Interviewer: What surface of the target does this binder cover?

Designer: The target is a DUF6471 domain-containing protein. Two helices of the minibinder lie across a proline and tryptophan loop and a neighboring, largely helical surface of charged and nonpolar side chains. All structures and outcomes here are computed predictions, untested by experiment.

Interviewer: The target sequence is: MENCWAKLASRAARGMLARQDMSYADLAGELAIIGVPESPRAVEAKIIRGTFRFTFFLQALVASRADCPYQWAGSLFAEEPWQARTARVFGAEMAGQPWLSWRMLSSRLEEIGVTVEHDSLRAQLESGSFSMTLFLQCATVCRFESVYRFLDASSLNRAAVAGASAP

The starting binder is: MSRIVLRMFTRMLNVIERLLREVYEESENLSSEEEKEEAERELEELEAMYSQIRRWRRRFQARQ

Predicted starting complex, target first:
């Protein structure tokens, strides 16, 4: 499960940098400017592994000056700690589907082979501590259109089909 | 052929999603606890239908 989604997370970040014509060293420099110091080596390792937190993806988006989804802008550029901004970005996506409970979201994730208890899911998402891979899984089962600027819908759906078919 | 079936499932999902939204928005105008509880049951039923359609759609996708 994590391998497939981690590869997608890595691809999203690498694609974003490629579109901005930025190296990992360039990104590390820009991250330091916005108060998120990371060595170029650490930045590369995070992006290649694809196990980074969604907060890091958002920091990279801001630092690289990539186009920001309309739905995220009010939350992403708020003067708040990064984890709070991260939680608000997720909240902005879920605001379009206010009927979804944490139990319903957990159930949708189970359909694609992602097992997470609904209280644990809530804790991660509300604290802003969740992985980019969990964000992509939620984006897939909830059809967040904002994610399509970073990854094509067919790639996300193939990962979901593979997860649903796993024993 | 499979693209047509997958498009049909996607259209069904869009219809159920619209119903979920409409029931939710109507429930925000209810003052009776009995009516609110019925709306919650309706949302759960619609979500179950949504889930079943999603499972069928994935099954057809997996055949490709």
């Amino acid at each position: 499960m994590e391998n497939c989604w981690a590869k997608l997370a890595s691809r999203a970040a690498r694609g974003m940098l490629a579109r901005q014509d930025m190296s990992y060293a360039d990104l590390a420099g820009e991250l330091a400017i916005i108060g998120v110091p990371e060595s170029p080596r650490a930045v590369e390792a995070k992006i290649i592994r694809g196990t980074f937190r969604f907060t890091f993806f958002l920091q990279a988006l801001v630092a690289s000056r990539a186009d920001c989804p309309y739905q995220w802008a009010g939350s992403l550029f708020a003067e708040e700690p990064w984890q709070a901004r991260t939680a608000r970005v997720f909240g902005a996506e879920m605001a379009g589907q206010p009927w979804l409970s944490w139990r319903m979201l957990s159930s949708r994730l189970e359909e694609i082979g992602v097992t997470v208890e609904h209280d644990s899911l809530r804790a991660q998402l509300e604290s802003g501590s969740f992985s980019m891979t969990l964000f992509l899984q939620c984006a897939t089962v909830c059809r967040f259109e904002s994610v399509y600027r970073f990854l094509d819908a067919s790639s996300l759906n193939r990962a979901a089909v593979a997860g649903a078919s796993a024993p | 052929m499979s693209r047509i079936v997958l498009r049909m499932f996607t259209r069904m999902l869009n219809v159920i999603e619209r119903l979920l939204r409409e029931v939710y928005e109507e429930s925000e105008n209810l003052s009776s606890e009995e009516e609110k509880e019925e709306a919650e049951r309706e949302l759960e039923e619609l979500e179950a239908m949504y889930s079943q359609i999603r499972r069928w759609r994935r099954r057809f996708q997996a055949r490709q």

In the first round, does leucine in place of the binder's Arg54 weaken or strengthen the association?

Designer: It is predicted to weaken it. Arg54, on the second helix, forms a salt bridge with target Glu111 and rests against Val141 and the like-charged Arg108. Leucine touches target Ser107, Arg108 and Glu111 but cannot pair charges. The binder shifts, and its first helix trades bonds to target Arg143 and Gly96 for other contacts. The start remains the running best.

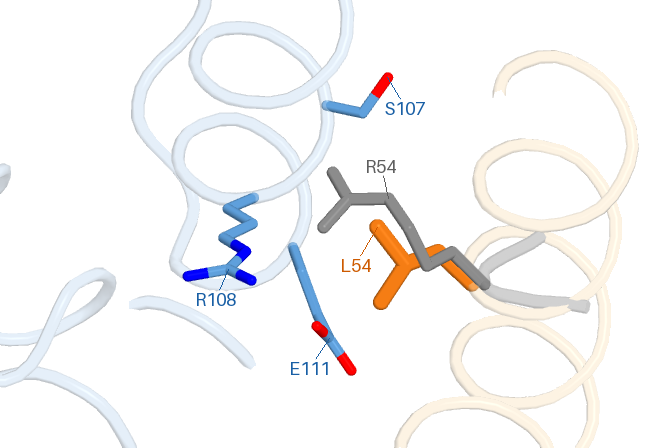
Leucine (orange) in place of Arg54 (gray) is shown with target Ser107, Arg108 and Glu111 (blue), the old binder overlaid on the new pose. Only one of the repeated predictions is pictured each time, with dashes for its possible hydrogen bonds; only those that persist from model to model count as bonds in the text.

Interviewer: Should I prioritize isoleucine in place of Tyr24?

Designer: No, predicted binding falls sharply. Tyr24, on the first helix, lies against target Pro98 and Trp99, and with isoleucine the binder has no reliable placement. Flat rings pack well against proline and tryptophan, which a short, branched chain may be unable to imitate.

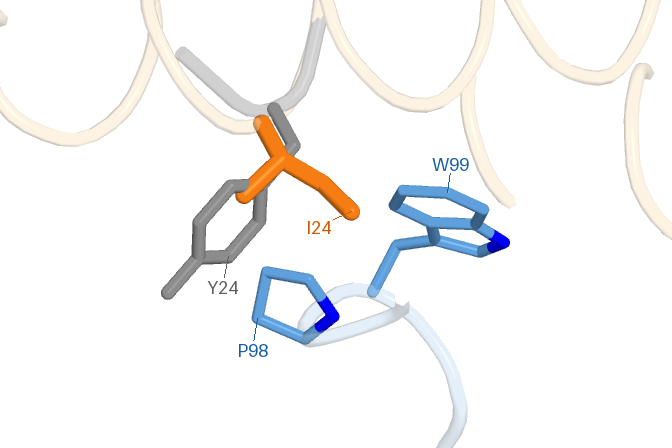
Isoleucine in place of Tyr24 is overlaid on the earlier pose beside target Pro98 and Trp99.

Interviewer: Suppose we have leucine in place of Tyr24, asparagine in place of Ser51 and isoleucine in place of Gln61. Is the binder poorer?

Designer: Yes, far poorer in the prediction. The original residues supply the ring against the target loop, a hydrogen bond to target Glu111 and packing against Val161. The variant finds no dependable pose. Losing the ring may be enough, but the three effects cannot be separated.

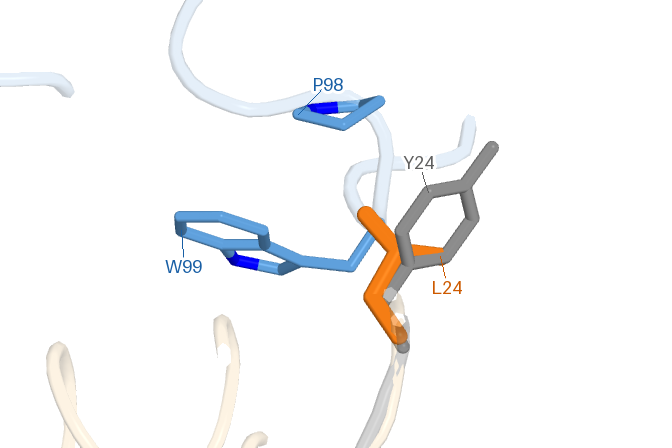
Leucine in place of Tyr24 is overlaid on the earlier pose beside target Pro98 and Trp99.

Interviewer: With arginine in place of both Glu44 and Glu47, and phenylalanine in place of Tyr50, is binding kept, gained or lost?

Designer: A large loss is expected. On the second helix, Glu44 only grazes target Met104, but Glu47 pairs with target Arg108 and Tyr50 hydrogen-bonds to Arg143. The variant's placement is uncertain. Positive charge near Arg108 is a plausible cause, though this round does not isolate it.

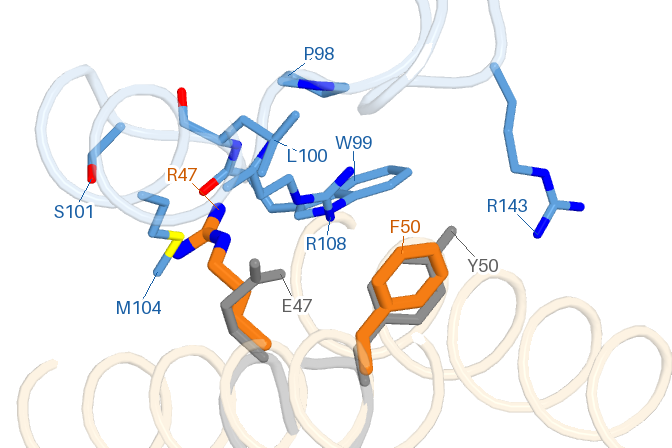
Arginine in place of Glu47 and phenylalanine in place of Tyr50 are overlaid on the earlier pose near target Met104, Arg108 and Arg143.

Interviewer: Is methionine in place of Tyr24 expected to increase affinity?

Designer: No, a large decrease is expected. Without tyrosine against target Pro98 and Trp99, no convincing pose emerges. Methionine is flexible and nonpolar, so greasiness alone seems insufficient here.

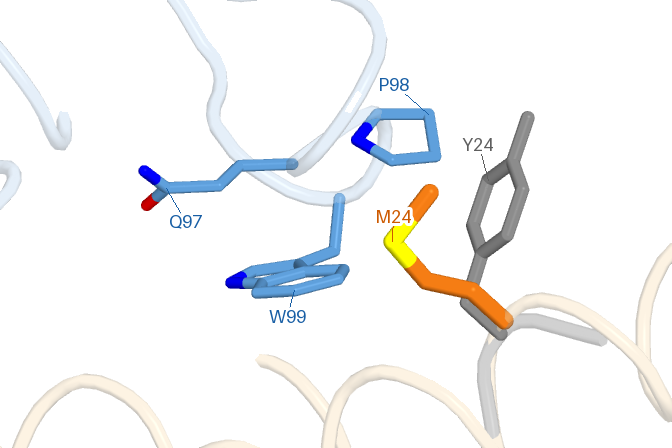
Methionine in place of Tyr24 is overlaid on the earlier pose beside target Gln97, Pro98 and Trp99.

Interviewer: Would glutamate in place of Arg54 be preferred over the running best?

Designer: No, the running best is predicted to bind far better. Arginine pairs with target Glu111, whereas glutamate makes no lasting contact and probably repels that acid. The binder also loses its hydrogen bonds from Asn14 to target Arg143 and from Arg21 to the backbone of target Gly96.

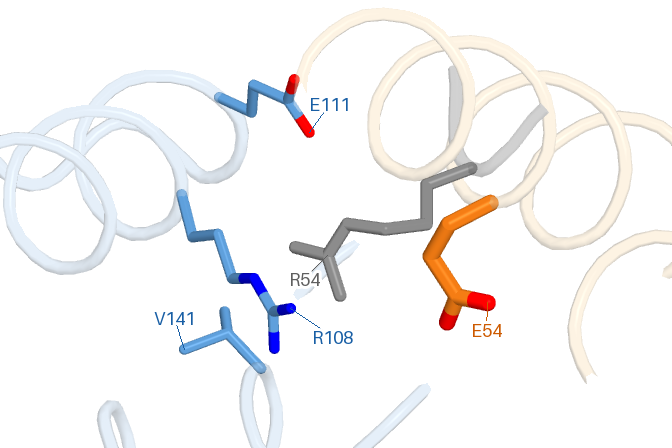
Glutamate in place of Arg54 appears with target Arg108, Glu111 and Val141.

Interviewer: Do arginine in place of Glu17 and tyrosine in place of both Arg21 and Arg55 weaken or strengthen the association?

Designer: They greatly weaken the modelled association. Glu17 and Arg55 form salt bridges with target Arg143 and Glu111 respectively, while Arg21 bonds to target Gly96 and leans on Trp99. The variant has no trustworthy pose. Removing both charge pairs may explain that, but no single mutation can be blamed.

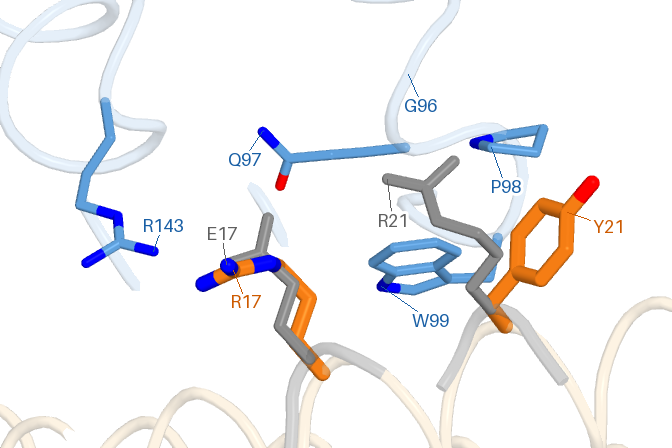
Arginine in place of Glu17 and tyrosine in place of Arg21 appear with target Gly96, Trp99 and Arg143.

Interviewer: Does phenylalanine in place of Ala62 deserve priority?

Designer: No, predicted binding falls. Ala62, near the end of the second helix, just brushes target Val161 and Ser165. Phenylalanine packs against both, but binder Tyr50 loses its bond to target Arg143, and Arg58 exchanges target Ile112 for Ala164. Bulk at this edge may disturb contacts further in.

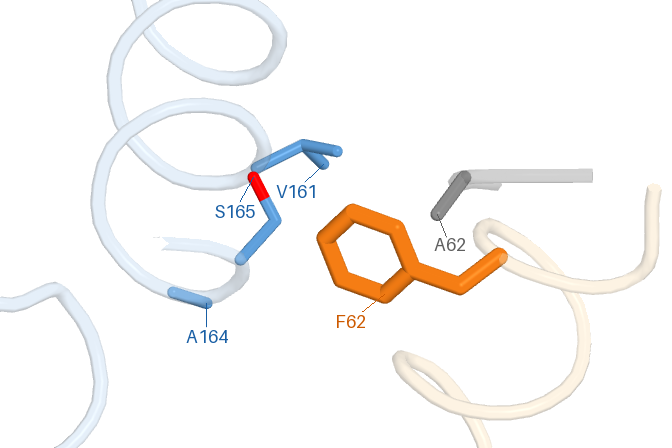
Phenylalanine in place of Ala62 appears with target Val161, Ala164 and Ser165.

Interviewer: Suppose lysine stands in place of Glu47. Does that make a poorer binder?

Designer: Yes, a much poorer one is predicted. Glu47 touches target Met104 and pairs with Arg108, while the lysine variant cannot be placed with confidence. This lone charge reversal suggests that Arg108 repels a positive neighbor at this position.

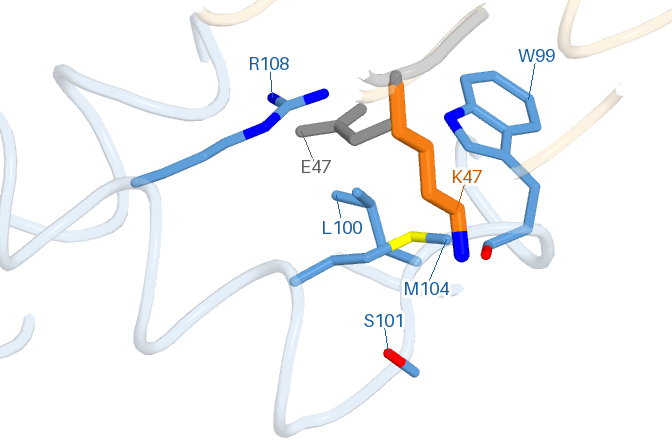
Lysine in place of Glu47 is overlaid on the earlier pose near target Trp99, Met104 and Arg108.

Interviewer: Should phenylalanine in place of Tyr24 keep, gain or lose binding?

Designer: It is expected to keep it. Phenylalanine meets target Pro98 and Trp99 as tyrosine does, suggesting that the ring matters and the hydroxyl is dispensable. With no gain, the start is still the running best.

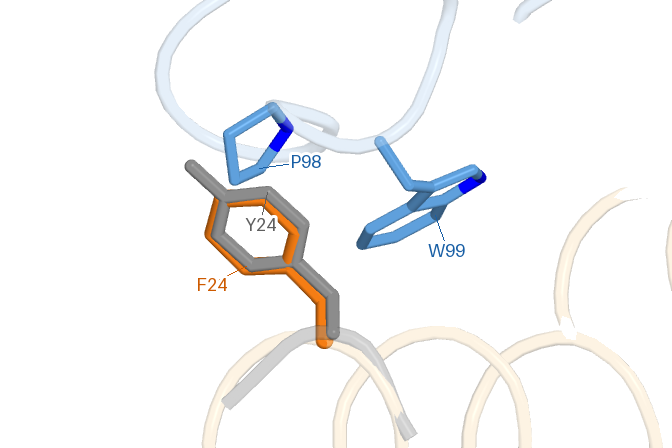
Phenylalanine in place of Tyr24 appears with target Pro98 and Trp99.

Interviewer: Is asparagine in place of Glu47 expected to raise affinity?

Designer: Yes, an increase is expected. Asparagine stays against target Met104 and replaces the salt bridge to Arg108 with a hydrogen bond. Binder Leu13 now reaches target Arg143 and Arg58 reaches Ala164, although Ser51 loses its bond to target Glu111. A neutral amide apparently satisfies Arg108 and may let the helices settle better. This becomes the running best.

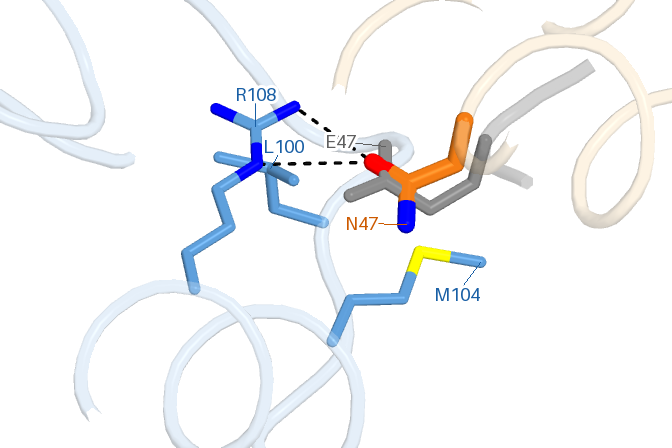
Asparagine in place of Glu47 appears with target Leu100, Met104 and Arg108.

Interviewer: Would adding aspartate in place of Thr10 be preferred over that design?

Designer: Yes, it is predicted to bind better. Thr10, on the first helix, scarcely reaches target Arg143, whereas Asp10 makes a hydrogen bond to it involving the backbone. Negative charge near that arginine may also help. Binder Gln61 gains contact with target Asn157, while Tyr50 loses its bond to Arg143 and Arg58 leaves target Ala164. Asp10 is carried forward with Asn47.

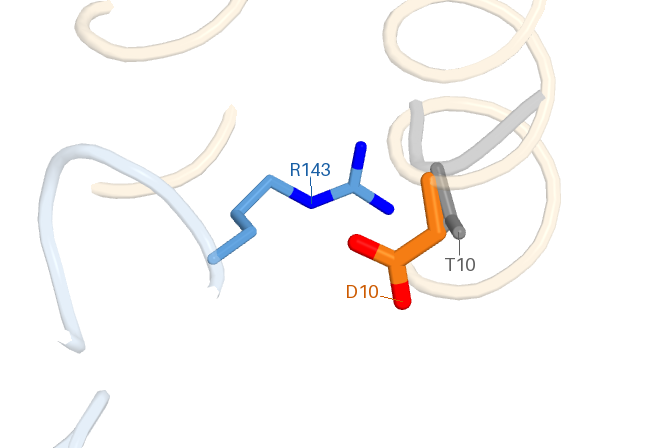
Aspartate in place of Thr10 appears with target Arg143.

Interviewer: Does leucine in place of Arg58 weaken or strengthen the association?

Designer: Neither, by the prediction. Arg58, on the second helix, pairs with target Glu111 and touches Ile112 and Val161. Leucine gives up the salt bridge but nestles among Ile112, Ala160, Val161 and Ala164. Binder Asn47 also loses its bond to target Arg108. The extra nonpolar packing seems to offset the losses, and the running best stands.

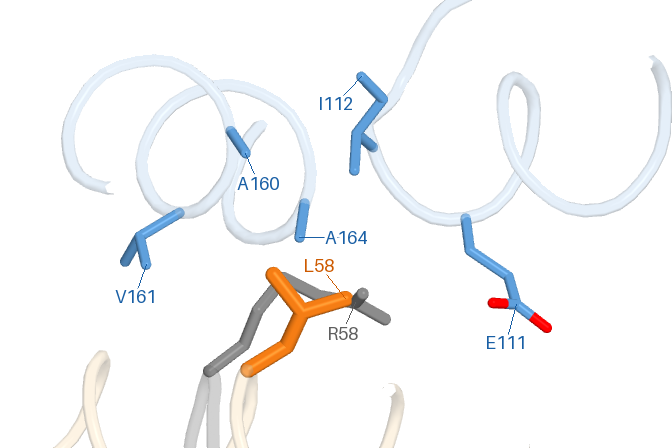
Leucine in place of Arg58 appears with target Glu111, Ile112, Ala160, Val161 and Ala164.

Interviewer: Should I prioritize phenylalanine in place of Tyr50 by itself?

Designer: There is no particular reason to, as predicted binding is about unchanged. In the running best, Tyr50 lies against target Arg108 and no longer bonds to Arg143, so its hydroxyl probably adds little. Phenylalanine touches both arginines. The mutation is not kept in this round.

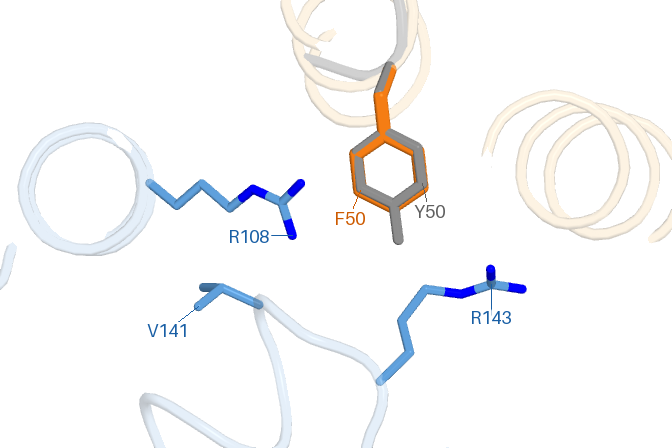
Phenylalanine in place of Tyr50 appears with target Arg108, Val141 and Arg143.

Interviewer: Suppose arginine is in place of Tyr24. Is the binder poorer?

Designer: Yes, it is predicted to be poorer. Arginine still touches target Pro98 but loses Trp99, and binder Asn47 loses its bond to target Arg108. That again suggests the loop favors an aromatic ring, and Tyr24 stays.

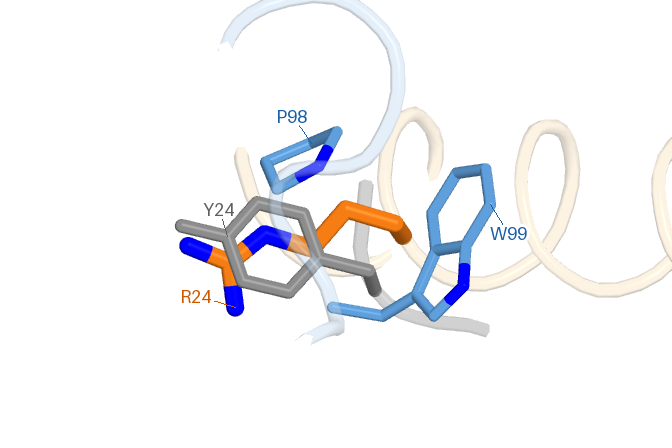
Arginine in place of Tyr24 appears with target Pro98 and Trp99.

Interviewer: With methionine in place of Leu20, phenylalanine in place of Tyr50 and lysine in place of Ser51, is binding kept, gained or lost?

Designer: A gain is expected. Met20 rests on target Trp99 as leucine does, and Phe50 touches target Arg143 as well as Arg108. Where Ser51 hardly meets target Glu111, Lys51 lies along Ser107, Arg108 and Glu111 and hydrogen-bonds to Ser107, as Asn47 now does too. Binder Arg54 loses its salt bridge and its contact with target Val141, but also escapes the like charge of Arg108. Lysine adds the most new contact, and Phe50 alone is neutral, yet the credit belongs to the combination. All three are kept.

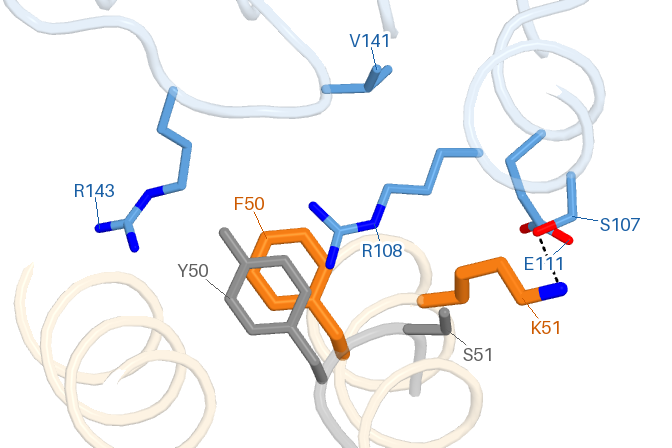
Phenylalanine in place of Tyr50 and lysine in place of Ser51 appear with target Ser107, Arg108, Glu111 and Arg143.

Interviewer: Which design is best overall?

Designer: The one carrying Asp10, Met20, Asn47, Phe50 and Lys51, which has a confidently modelled interface and is predicted to bind far better than the start. Its sequence is: MSRIVLRMFDRMLNVIERLMREVYEESENLSSEEEKEEAERELEELNAMFKQIRRWRRRFQARQ

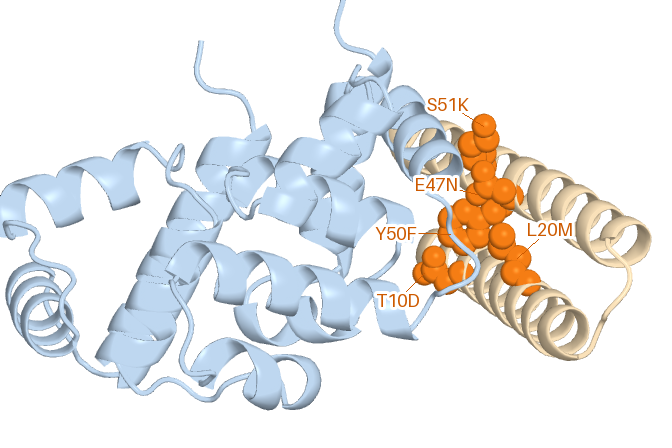
The final complex shows the target in pale blue and the binder in pale orange, with side chains that differ from the start as orange spheres.

Interviewer: So what does this target want from a binder?

Designer: On the first helix, the predictions favor an aromatic ring at position 24 against target Pro98 and Trp99, with Met20 and Arg21 also meeting the tryptophan. They favor aspartate at 10, joining Leu13, Asn14 and Glu17 around target Arg143.

On the second helix, they favor a neutral amide at 47 facing target Arg108 and accept either tyrosine or phenylalanine at 50. Lysine suits 51, at least alongside Met20 and Phe50. Arg55 and Arg58 pair with target Glu111, though leucine serves about equally at 58.

They disfavor nonaromatic residues at 24, positive charge at 47 and a bulky ring at 62. Leucine or glutamate at 54 also harms the starting design, even though Arg54 gives up its contacts in the final one.